The target is a DUF4279 domain-containing protein from Betaproteobacteria, and the chain used here may be only one domain of it. Its sequence is: MQPSVRYDDEYATCVSTFVWLRVMSETLEPDSVTRRLHVQPTRTQLRGALPAPNSKYPYKYSGWFLESDGQVQSRDARRHLDWLLSQLTGKGKVFAELMAEGNKVDVCCKWESVGQGGPLLSPPQLEGLAQLGLELWFDVYFAGQDGVV

The site combines strand residues, among them R22 and M24, with a loop running from P51 to Y61. It is rich in tyrosine (Y57, Y59, Y61) and in positive charge (R22, K56, K60), so it offers a binder both aromatic surface and basic groups.

The binder is a nanobody, numbered sequentially along the chain. It reaches the target mostly through its long third loop, CDR3. The starting sequence is: QVQLVESGGGLVQAGGSLRLSCAASGNISIIKSMGWYRQTPGSQRELVATIKYADFGKAGNTNYVDSVKGRFTISGDNAKNTVYLQMSSLKPEDTAVYYCNLEIEDARYENLYDYWGQGTQVTVSS

Here is the predicted structure of the unmutated complex.
């Protein structure tokens, strides 16, 4: 597959953006996801474990996550999504099985804006998500004009 | 990163008043509650007051430790992600470091987390 022709890594209205795939449930065994996808996660968690020794709250869900944080340096959400999607080619059946087993399986784009605007997605990203059967949702934040440097 | 900045502490005579504020900033996910705790040397942190995020901007249900009930009022400002503690009729026993607490639900992992400010000293002289 040829890469997208152009990204805008300094997309003007973006302060920061990241994407992640997650597989989560109360009963998930995260290592099972790794074996079934043949993809190493960036993070896992087990329900009932503490995030840190002094944490007030144990994790509510077990989870397997593939996250662009620290992997992709760009203000263009499409570069983050393409990084994610390139690792998941052909895995739609695995995701369908994971969903049928009661797991939440989706992709999120975290987007922090200078005040207005949102991520640009092009047909290749939308098609890649559709081929995998994955919903995309957005976690959007606004820095406000006084927060812009 | 989530940051909490407390302000408003200081020295006051017994019977006086102070107003503490705590502003949360950064990529704050879903705020569940904010509150104030206090601590004296050699003791564990003690709850002072909490307010659920749904009750910011209202004189809504809050949770106070009995020793401050009727003297302290917690309130919040949704637009600023800021919680306030209005302290009146202060007593020497209220002398402590006051810490802001923020409880969030992380949008990514759907876990509850709490965060703490650095603390602000309140000293009530007799």
């Amino acid at each position: 597959m040829q890469p997208s022709v152009r990204y805008d890594d300094e997309y003007a209205t973006c302060v920061s953006t990241f994407v992640w795939l997650r597989v989560m449930s109360e009963t998930l065994e995260p290592d099972s996801v790794t074996r079934r996808l043949h993809v190493q996660p960036t993070r896992t968690q087990l329900r009932g474990a503490l995030p840190a020794p002094n944490s007030k709250y144990p994790y509510k869900y077990s989870g397997w996550f593939l996250e662009s944080d620290g992997q992709v340096q760009s203000r263009d959400a499409r570069r983050h999504l393409d990084w994610l999607l390139s690792q998941l080619t052909g895995k739609g059946k695995v995701f369908a099985e994971l969903m049928a087993e009661g797991n939440k399986v989706d992709v999120c784009c975290k987007w922090e804006s200078v005040g207005q605007g949102g991520p640009l997605l092009s047909p290749p990203q939308l098609e890649g998500l559709a081929q995998l059967g994955l919903e995309l949702w957005f976690d959007v934040y606004f820095a406000g004009q006084d927060g812009v440097v | 990163q989530v940051q909490l900045v407390e302000s408003g502490g200081g020295l006051v005579q017994a019977g006086g008043s102070l107003r503490l504020s705590c502003a949360a900033s950064g990529n704050i996910s879903i705020i569940k509650s904010m509150g104030w705790y206090r601590q004296t040397p050699g003791s564990q942190r003690e709850l002072v007051a909490t307010i659920k995020y749904a009750d910011f901007g209202k004189a809504g249900n809050t949770n106070y430790v009995d020793s401050v009930k009727g003297r302290f009022t917690i309130s919040g400002d949704n637009a600023k992600n800021t919680v306030y503690l209005q302290m009146s009729s202060l007593k020497p026993e209220d002398t402590a470091v006051y810490y802001c607490n923020l409880e969030i639900e992380d949008a990514r992992y759907e876990n509850l987390y709490d965060y703490w400010g650095q603390g602000t000293q309140v000293t009530v002289s007799s």

Nobody has measured any of this binding: the structures and the outcomes below are all computed. Each trial alters the parent sequence, meaning the best design so far, and a variant replaces it only when predicted to bind better.

Are R108Y, E110G and N111D, all in CDR3, harmful or helpful together? Harmful, apparently: predicted binding is far weaker, and the parent sequence stays. In the parent, R108 forms salt bridges with the target's E67 and D69, E110 pairs with R22 and K104, and N111 hydrogen-bonds to Q45 and the backbone of K60. The variant's pose is too uncertain to show what replaces them. Glycine has no charge to offer R22 and K104, which may be part of the loss.

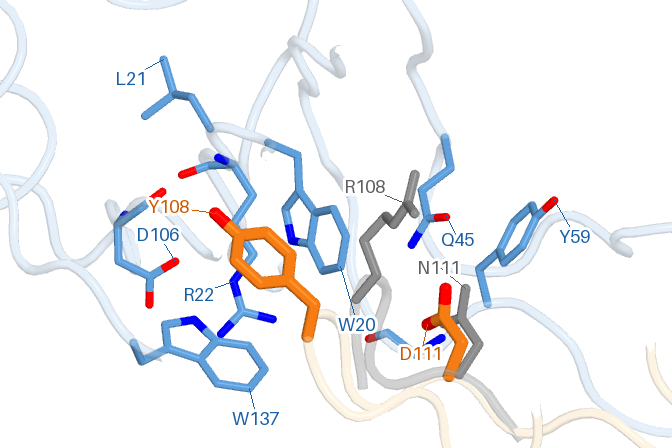
R108Y and N111D laid onto the earlier design's pose, with old side chains gray, new ones orange and target residues blue, including R22, Q45, Y59 and K60. Each close-up shows one of several predicted models, with close polar atoms joined by dashes; the text counts only contacts that most of the models share.

Would I28A in CDR1, with E103L and Y109L in CDR3, leave the binder binding the target any differently from the parent sequence? Yes, more weakly, by prediction, so the parent stays. I28 only grazes Y141, and so does alanine. L103 still rests against Y57 but loses E103's hydrogen bond to it. L109 keeps R43 and F65 but loses the hydrogen bond to E67. Nearby, R108 gives up its salt bridge with D69 and ends up close to R43, a like charge. Leucine's inability to hydrogen-bond through its side chain probably contributes.

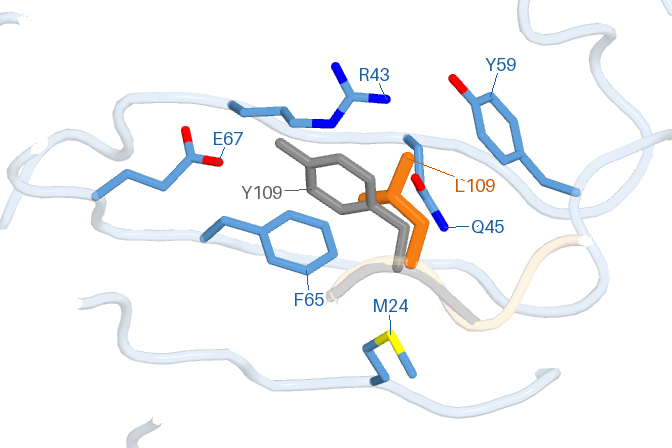
Y109L, with target residues including R43, F65 and E67.

If A107L, Y109M and D114Q were made in CDR3, would binding to the target suffer? No, it is predicted to hold about steady, and with no gain the parent sequence stays. L107 keeps the backbone hydrogen bond to R22 and adds contact with W137. M109 touches W20, R43 and F65 but loses the bond to E67, while R108 loses both of its salt bridges. Position 114 stays at the edge of K56. Perhaps the added nonpolar contact offsets the lost polar ones.

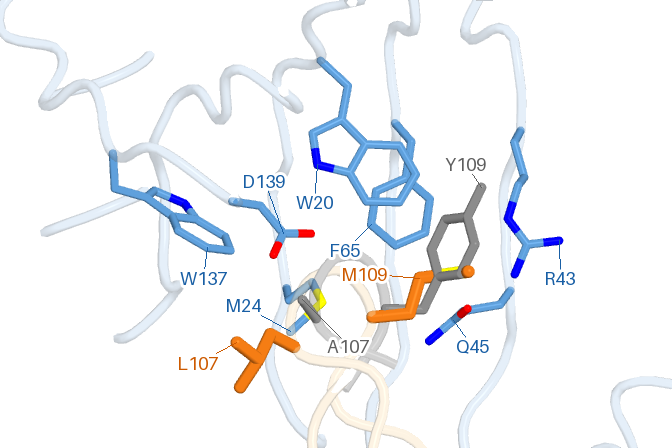
Y109M and A107L, with target residues including W20, R43, F65 and W137.

Does the variant with S29G in CDR1, plus Y109P and D114N in CDR3, show enhanced affinity over the parent sequence? No, diminished: it is predicted to bind far more weakly, and the parent stays. S29 and D114 are marginal here, just reaching Y141 and K56. Y109 does more, lying against R43 and F65 and hydrogen-bonding to E67. The variant has no dependable pose, so the contacts don't explain so large a drop or say which mutation matters.

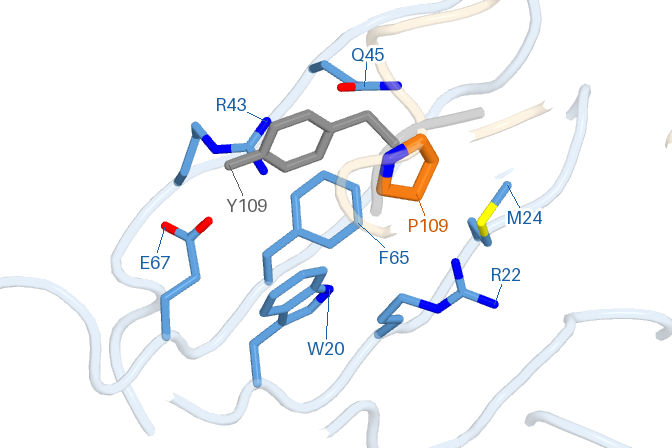
Y109P, with target residues including R43, F65 and E67.

How do S29E in CDR1 and R108K and N111M in CDR3 change affinity for the target? Probably they lower it, and by a lot, so the parent sequence stays. Lysine keeps the positive charge that R108 presents to E67 and D69. Methionine, however, cannot make the side-chain hydrogen bonds that N111 makes to Q45 and the backbone of K60. That may matter, although the variant's pose is unreliable and three mutations are mixed.

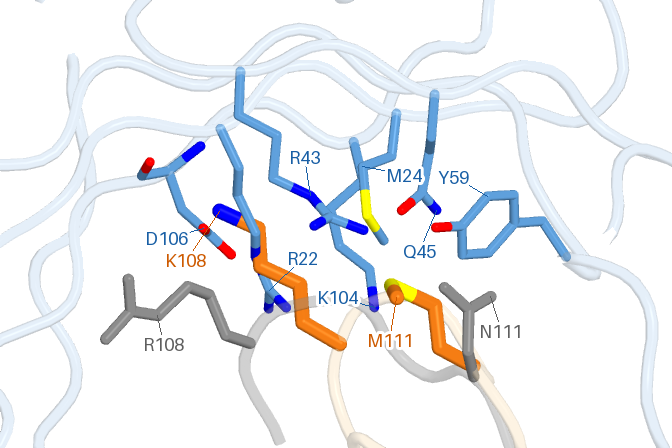
R108K and N111M laid onto the earlier design's pose, with target residues including R22, Q45 and Y59.

Are R108T, Y109P and N111Q, side by side in CDR3, harmful or helpful? Helpful, apparently: predicted binding improves, and this variant becomes the parent sequence. T108 keeps the backbone hydrogen bond to R22 and meets W137 in place of the acidic pair. P109 turns to M24 and Y61. Q111 bonds to the backbone of both P58 and K60 while still touching Y59. The binder shifts, so D114 now contacts S55 and hydrogen-bonds to the backbone of K56, and N27 bonds to K110. A107 and E110 lose their links to R22. Glutamine is longer than asparagine but keeps the amide, which may help it reach the loop; the trial cannot separate the three mutations.

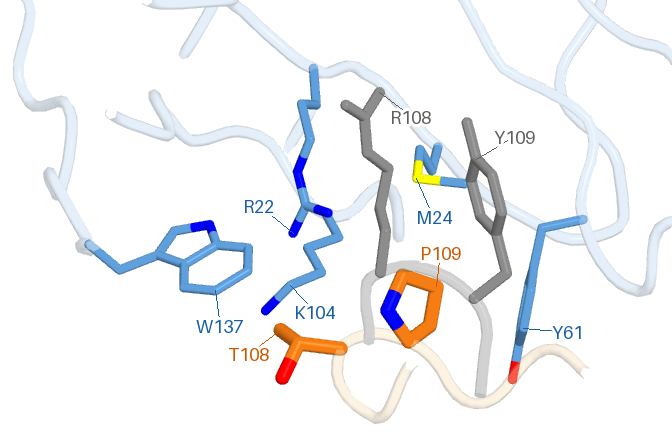
R108T and Y109P, the old binder laid onto the new pose, with target residues R22, M24, Y61, K104 and W137.

Would Q111I, L112D and D114A in CDR3 leave the binder binding the target any differently from the new parent sequence? Yes, far more weakly, by prediction, so the parent stays. Q111 and D114 both hydrogen-bond to loop backbone, at P58 and K60 and at K56 respectively, while L112 lies against Y57. No trustworthy pose emerges for the variant. Isoleucine and alanine have no side-chain group to make those hydrogen bonds, a likely part of the problem.

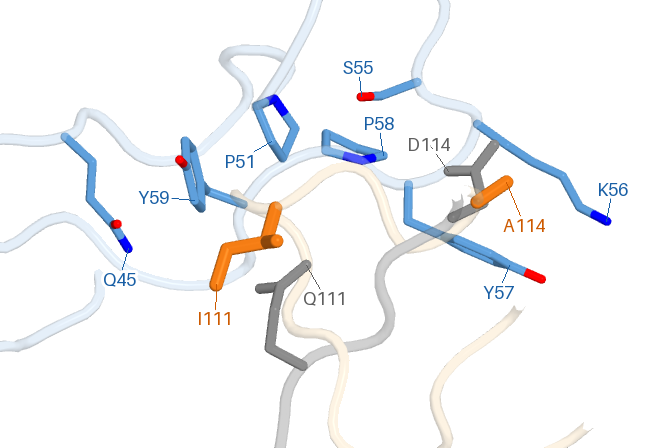
Q111I and D114A laid onto the earlier design's pose, with target residues including S55, K56, P58 and Y59.

If T108D, Q111F and L112I were made in CDR3, would binding to the target suffer? Yes, severely, according to the prediction, and the parent sequence stays. T108 touches W137 and bonds to R22 through its backbone, Q111 holds the backbone of P58 and K60, and L112 covers Y57. The variant's placement cannot be trusted. Phenylalanine suits an aromatic neighbor such as Y59 but cannot replace glutamine's hydrogen bonds, which may count against it.

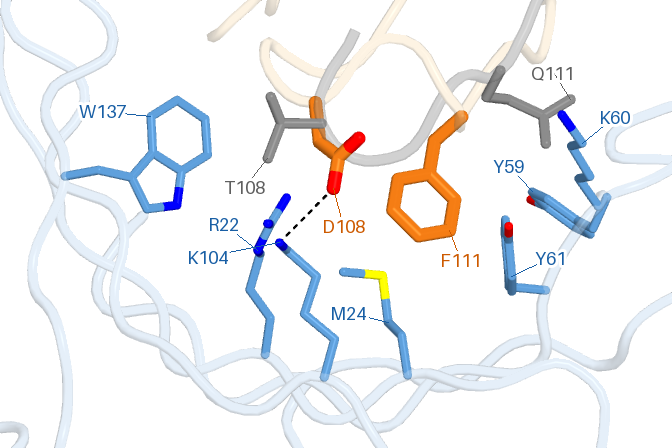
Q111F and T108D, with target residues including R22, Y59, K60 and W137.

Does the variant with Y113N and D114E, neighbors at the end of CDR3, show enhanced affinity over the parent sequence? No, diminished, with a large predicted loss; the parent stays. Y113 rests on P51, and N113 finds no lasting contact. E114 forms a salt bridge with K56 but loses S55, Y57 and the hydrogen bond to K56's backbone. Elsewhere, S29 reaches Y141 and A107 reaches W137, while N27 lets go of K110. Asparagine, small and polar, is probably a poor stand-in for an aromatic ring against proline.

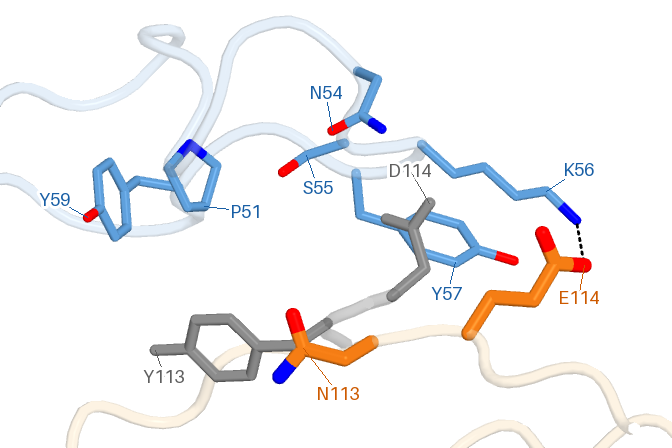
D114E and Y113N, with target residues including P51, S55, K56 and Y57.

How do E103D and P109A, both in CDR3, change affinity for the target? Probably they leave it about unchanged, so the parent sequence stays. D103 keeps everything E103 has: the salt bridge with K56, and the hydrogen bond and contact with Y57. A109 only skims M24 and Y61, where P109 sits more firmly. Aspartate carries the same charge as glutamate, which plausibly explains why position 103 tolerates it.

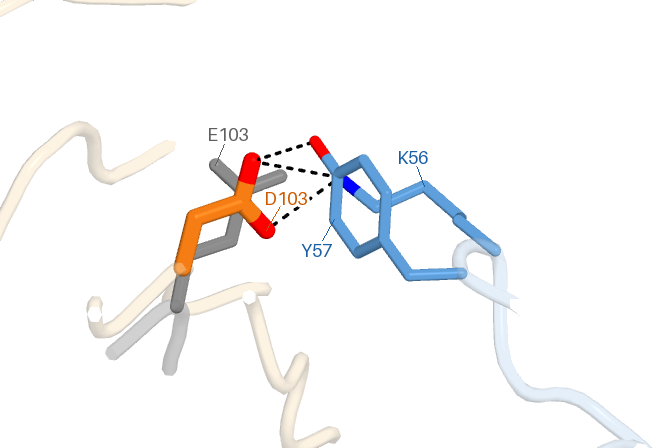
E103D, with target residues K56 and Y57.

Are N27S and I28S in CDR1, with Q111Y in CDR3, harmful or helpful? Harmful, apparently, with predicted binding far weaker; the parent sequence stays. N27 hydrogen-bonds to K110, I28 is marginal near Y141, and Q111 holds the backbone of P58 and K60. The variant has no clear pose to compare. Tyrosine is bulkier than glutamine and lacks its amide, so it may not fit the same role, but the contacts cannot single it out.

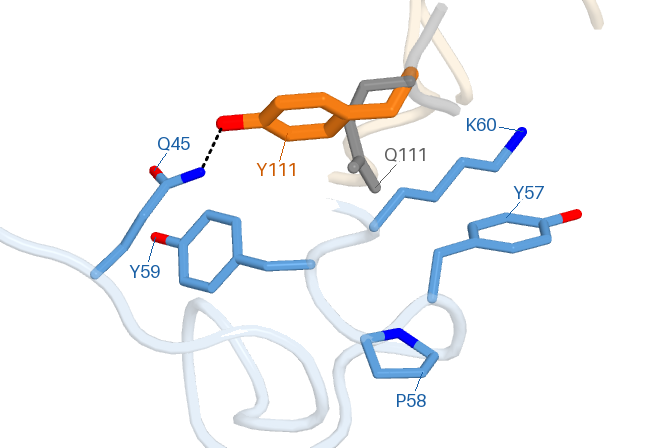
Q111Y, with target residues Q45, Y57, P58, Y59 and K60.

Would N27R in CDR1, with E103D and Y113R in CDR3, leave the binder binding the target any differently from the parent sequence? Yes, far more weakly, by prediction, and the parent stays. The binder adopts a different pose. R27 loses N27's bond to K110, and D103 merely skirts K60 instead of engaging K56 and Y57. R113 touches P51, Y57 and Y59, so contact alone does not rescue the design. Adding positive charge to a site already rich in it is a plausible cause.

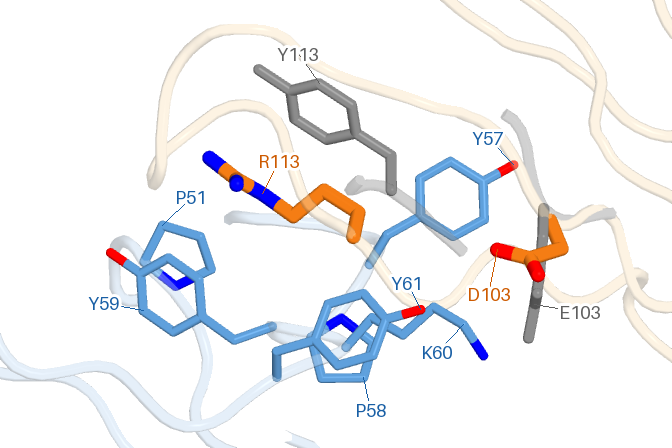
Y113R and E103D, the old binder laid onto the new pose, with target residues including P51, Y57, Y59 and K60.

If L112I and Y113L were made in CDR3, would binding to the target suffer? Yes, it is predicted to weaken, so the parent sequence stays. I112 still covers Y57, but L113 only brushes P51 and Y59. T108 loses W137 while A107 gains it, S29 meets Y141, and the framework residue W116 bonds to the backbone of N54. Leucine is nonpolar but lacks tyrosine's ring, which may be what P51 misses.

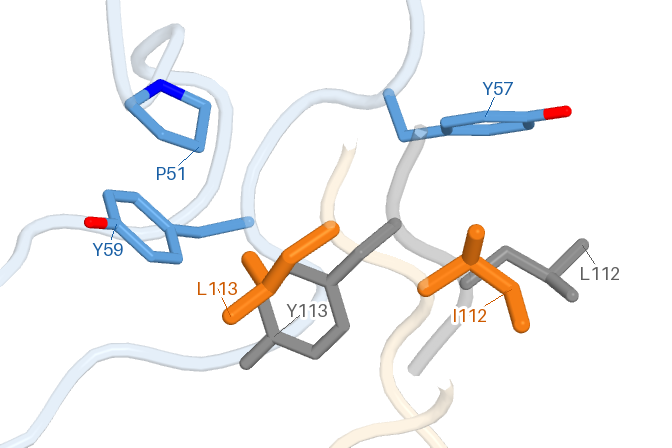
Y113L and L112I, with target residues P51, Y57 and Y59.

Does the variant with P109I and D114F in CDR3 show enhanced affinity over the parent sequence? No, diminished, by prediction; the parent stays. I109 trades Y61 for W20 and F65 while keeping M24, and E110 picks up Y61. F114 still touches K56 and Y57 but loses S55 and the hydrogen bond to K56's backbone, and E103's salt bridge with K56 goes too. Phenylalanine brings no charge to basic K56, a probable weakness.

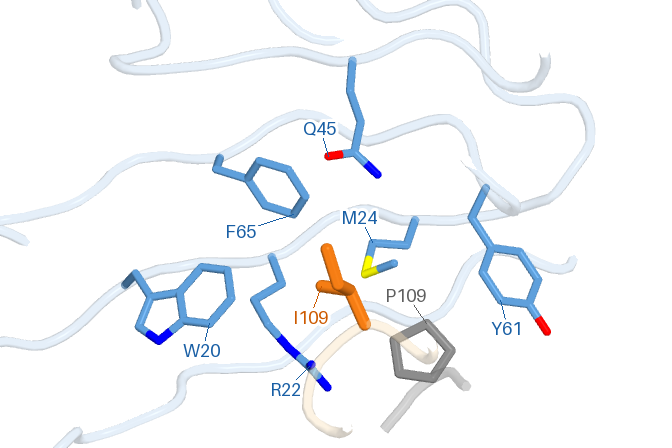
P109I, with target residues including W20, M24, Y61 and F65.

How do K52P in CDR2 and L112I in CDR3 change affinity for the target? Probably they raise it, and this variant becomes the parent sequence. Position 52 has no lasting contact before or after, and I112 covers Y57 just as L112 does. The pose shifts: Y37 and N101 now hydrogen-bond to K56 and E103 lies against it, while N27 loses its bond to K110. The extra polar contact at K56 may explain the gain, but neither mutation can be credited alone.

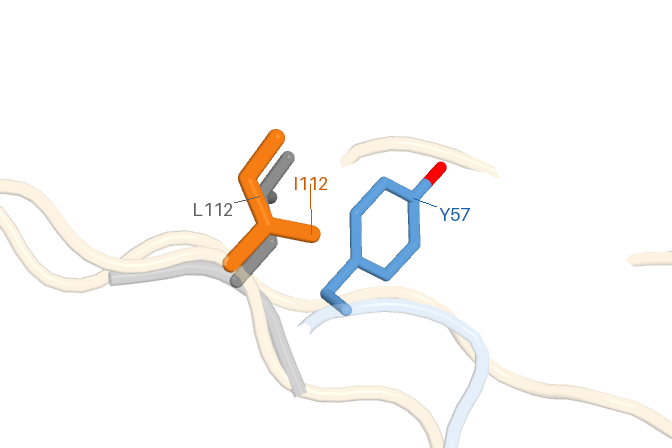
L112I, with target residue Y57.

Are S29G in CDR1 and I104V and A107P in CDR3 harmful or helpful? Helpful, apparently: predicted binding improves again, and the variant becomes the parent sequence. Yet G29 only grazes Y141, as S29 does, and positions 104 and 107 have no steady contact before or after. The contacts therefore don't explain the gain. Proline is stiffer than alanine and might steady the loop, but that is a guess.

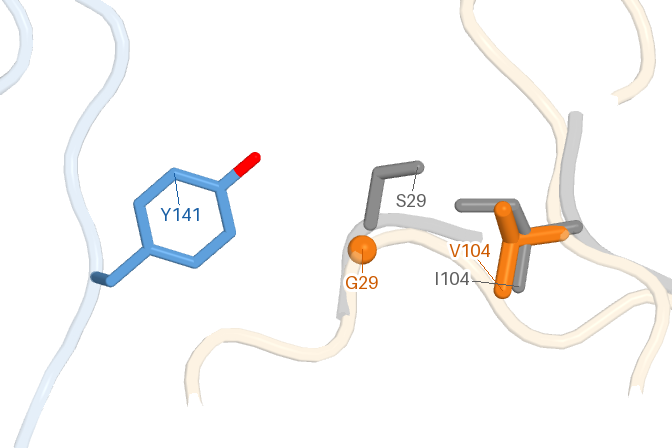
S29G and I104V, with target residue Y141.

That last variant is the best design overall, predicted to bind far better than the starting one. Its sequence is: QVQLVESGGGLVQAGGSLRLSCAASGNIGIIKSMGWYRQTPGSQRELVATIPYADFGKAGNTNYVDSVKGRFTISGDNAKNTVYLQMSSLKPEDTAVYYCNLEVEDPTPEQIYDYWGQGTQVTVSS

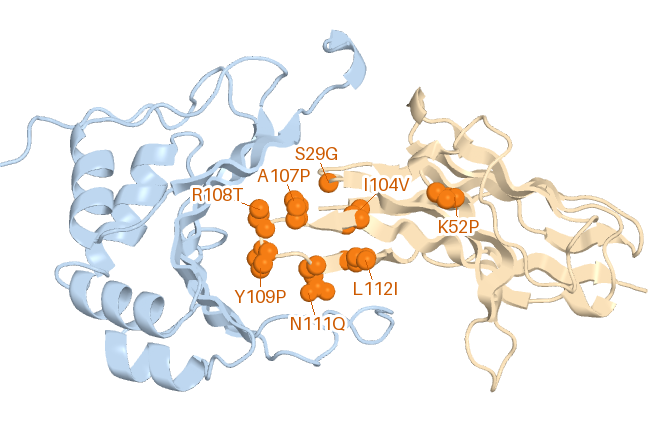
The whole final complex, target pale blue and binder pale orange, with side chains that differ from the start shown as orange spheres.

What, then, does this target want from a binder? The predictions favor a CDR3 that lines the P51 to Y61 loop with a mix of polar and nonpolar side chains. Position 103 wants an acid for K56 and Y57; aspartate seems acceptable, though it was also present in one poor combination. Position 111 favors glutamine, which holds the backbone of P58 and K60; every hydrophobic or aromatic replacement came in a losing group. Position 112 wants a nonpolar side chain, leucine or isoleucine, over Y57. Position 113 favors tyrosine against P51, since asparagine, arginine and leucine all appeared in weaker variants. Position 114 favors aspartate beside K56 in the improved pose, where even glutamate came with a loss.

Nearer the strands, threonine at 108 and proline at 109 suit R22, W137, M24 and Y61, though both arrived together with Q111, and proline also featured in an earlier failure. An acid at 110 fits the basic surroundings. The things to avoid are extra positive charge at the edges and greasy replacements for side chains that hydrogen-bond to the loop. Because mutations were always made in groups, these are leanings, not proofs.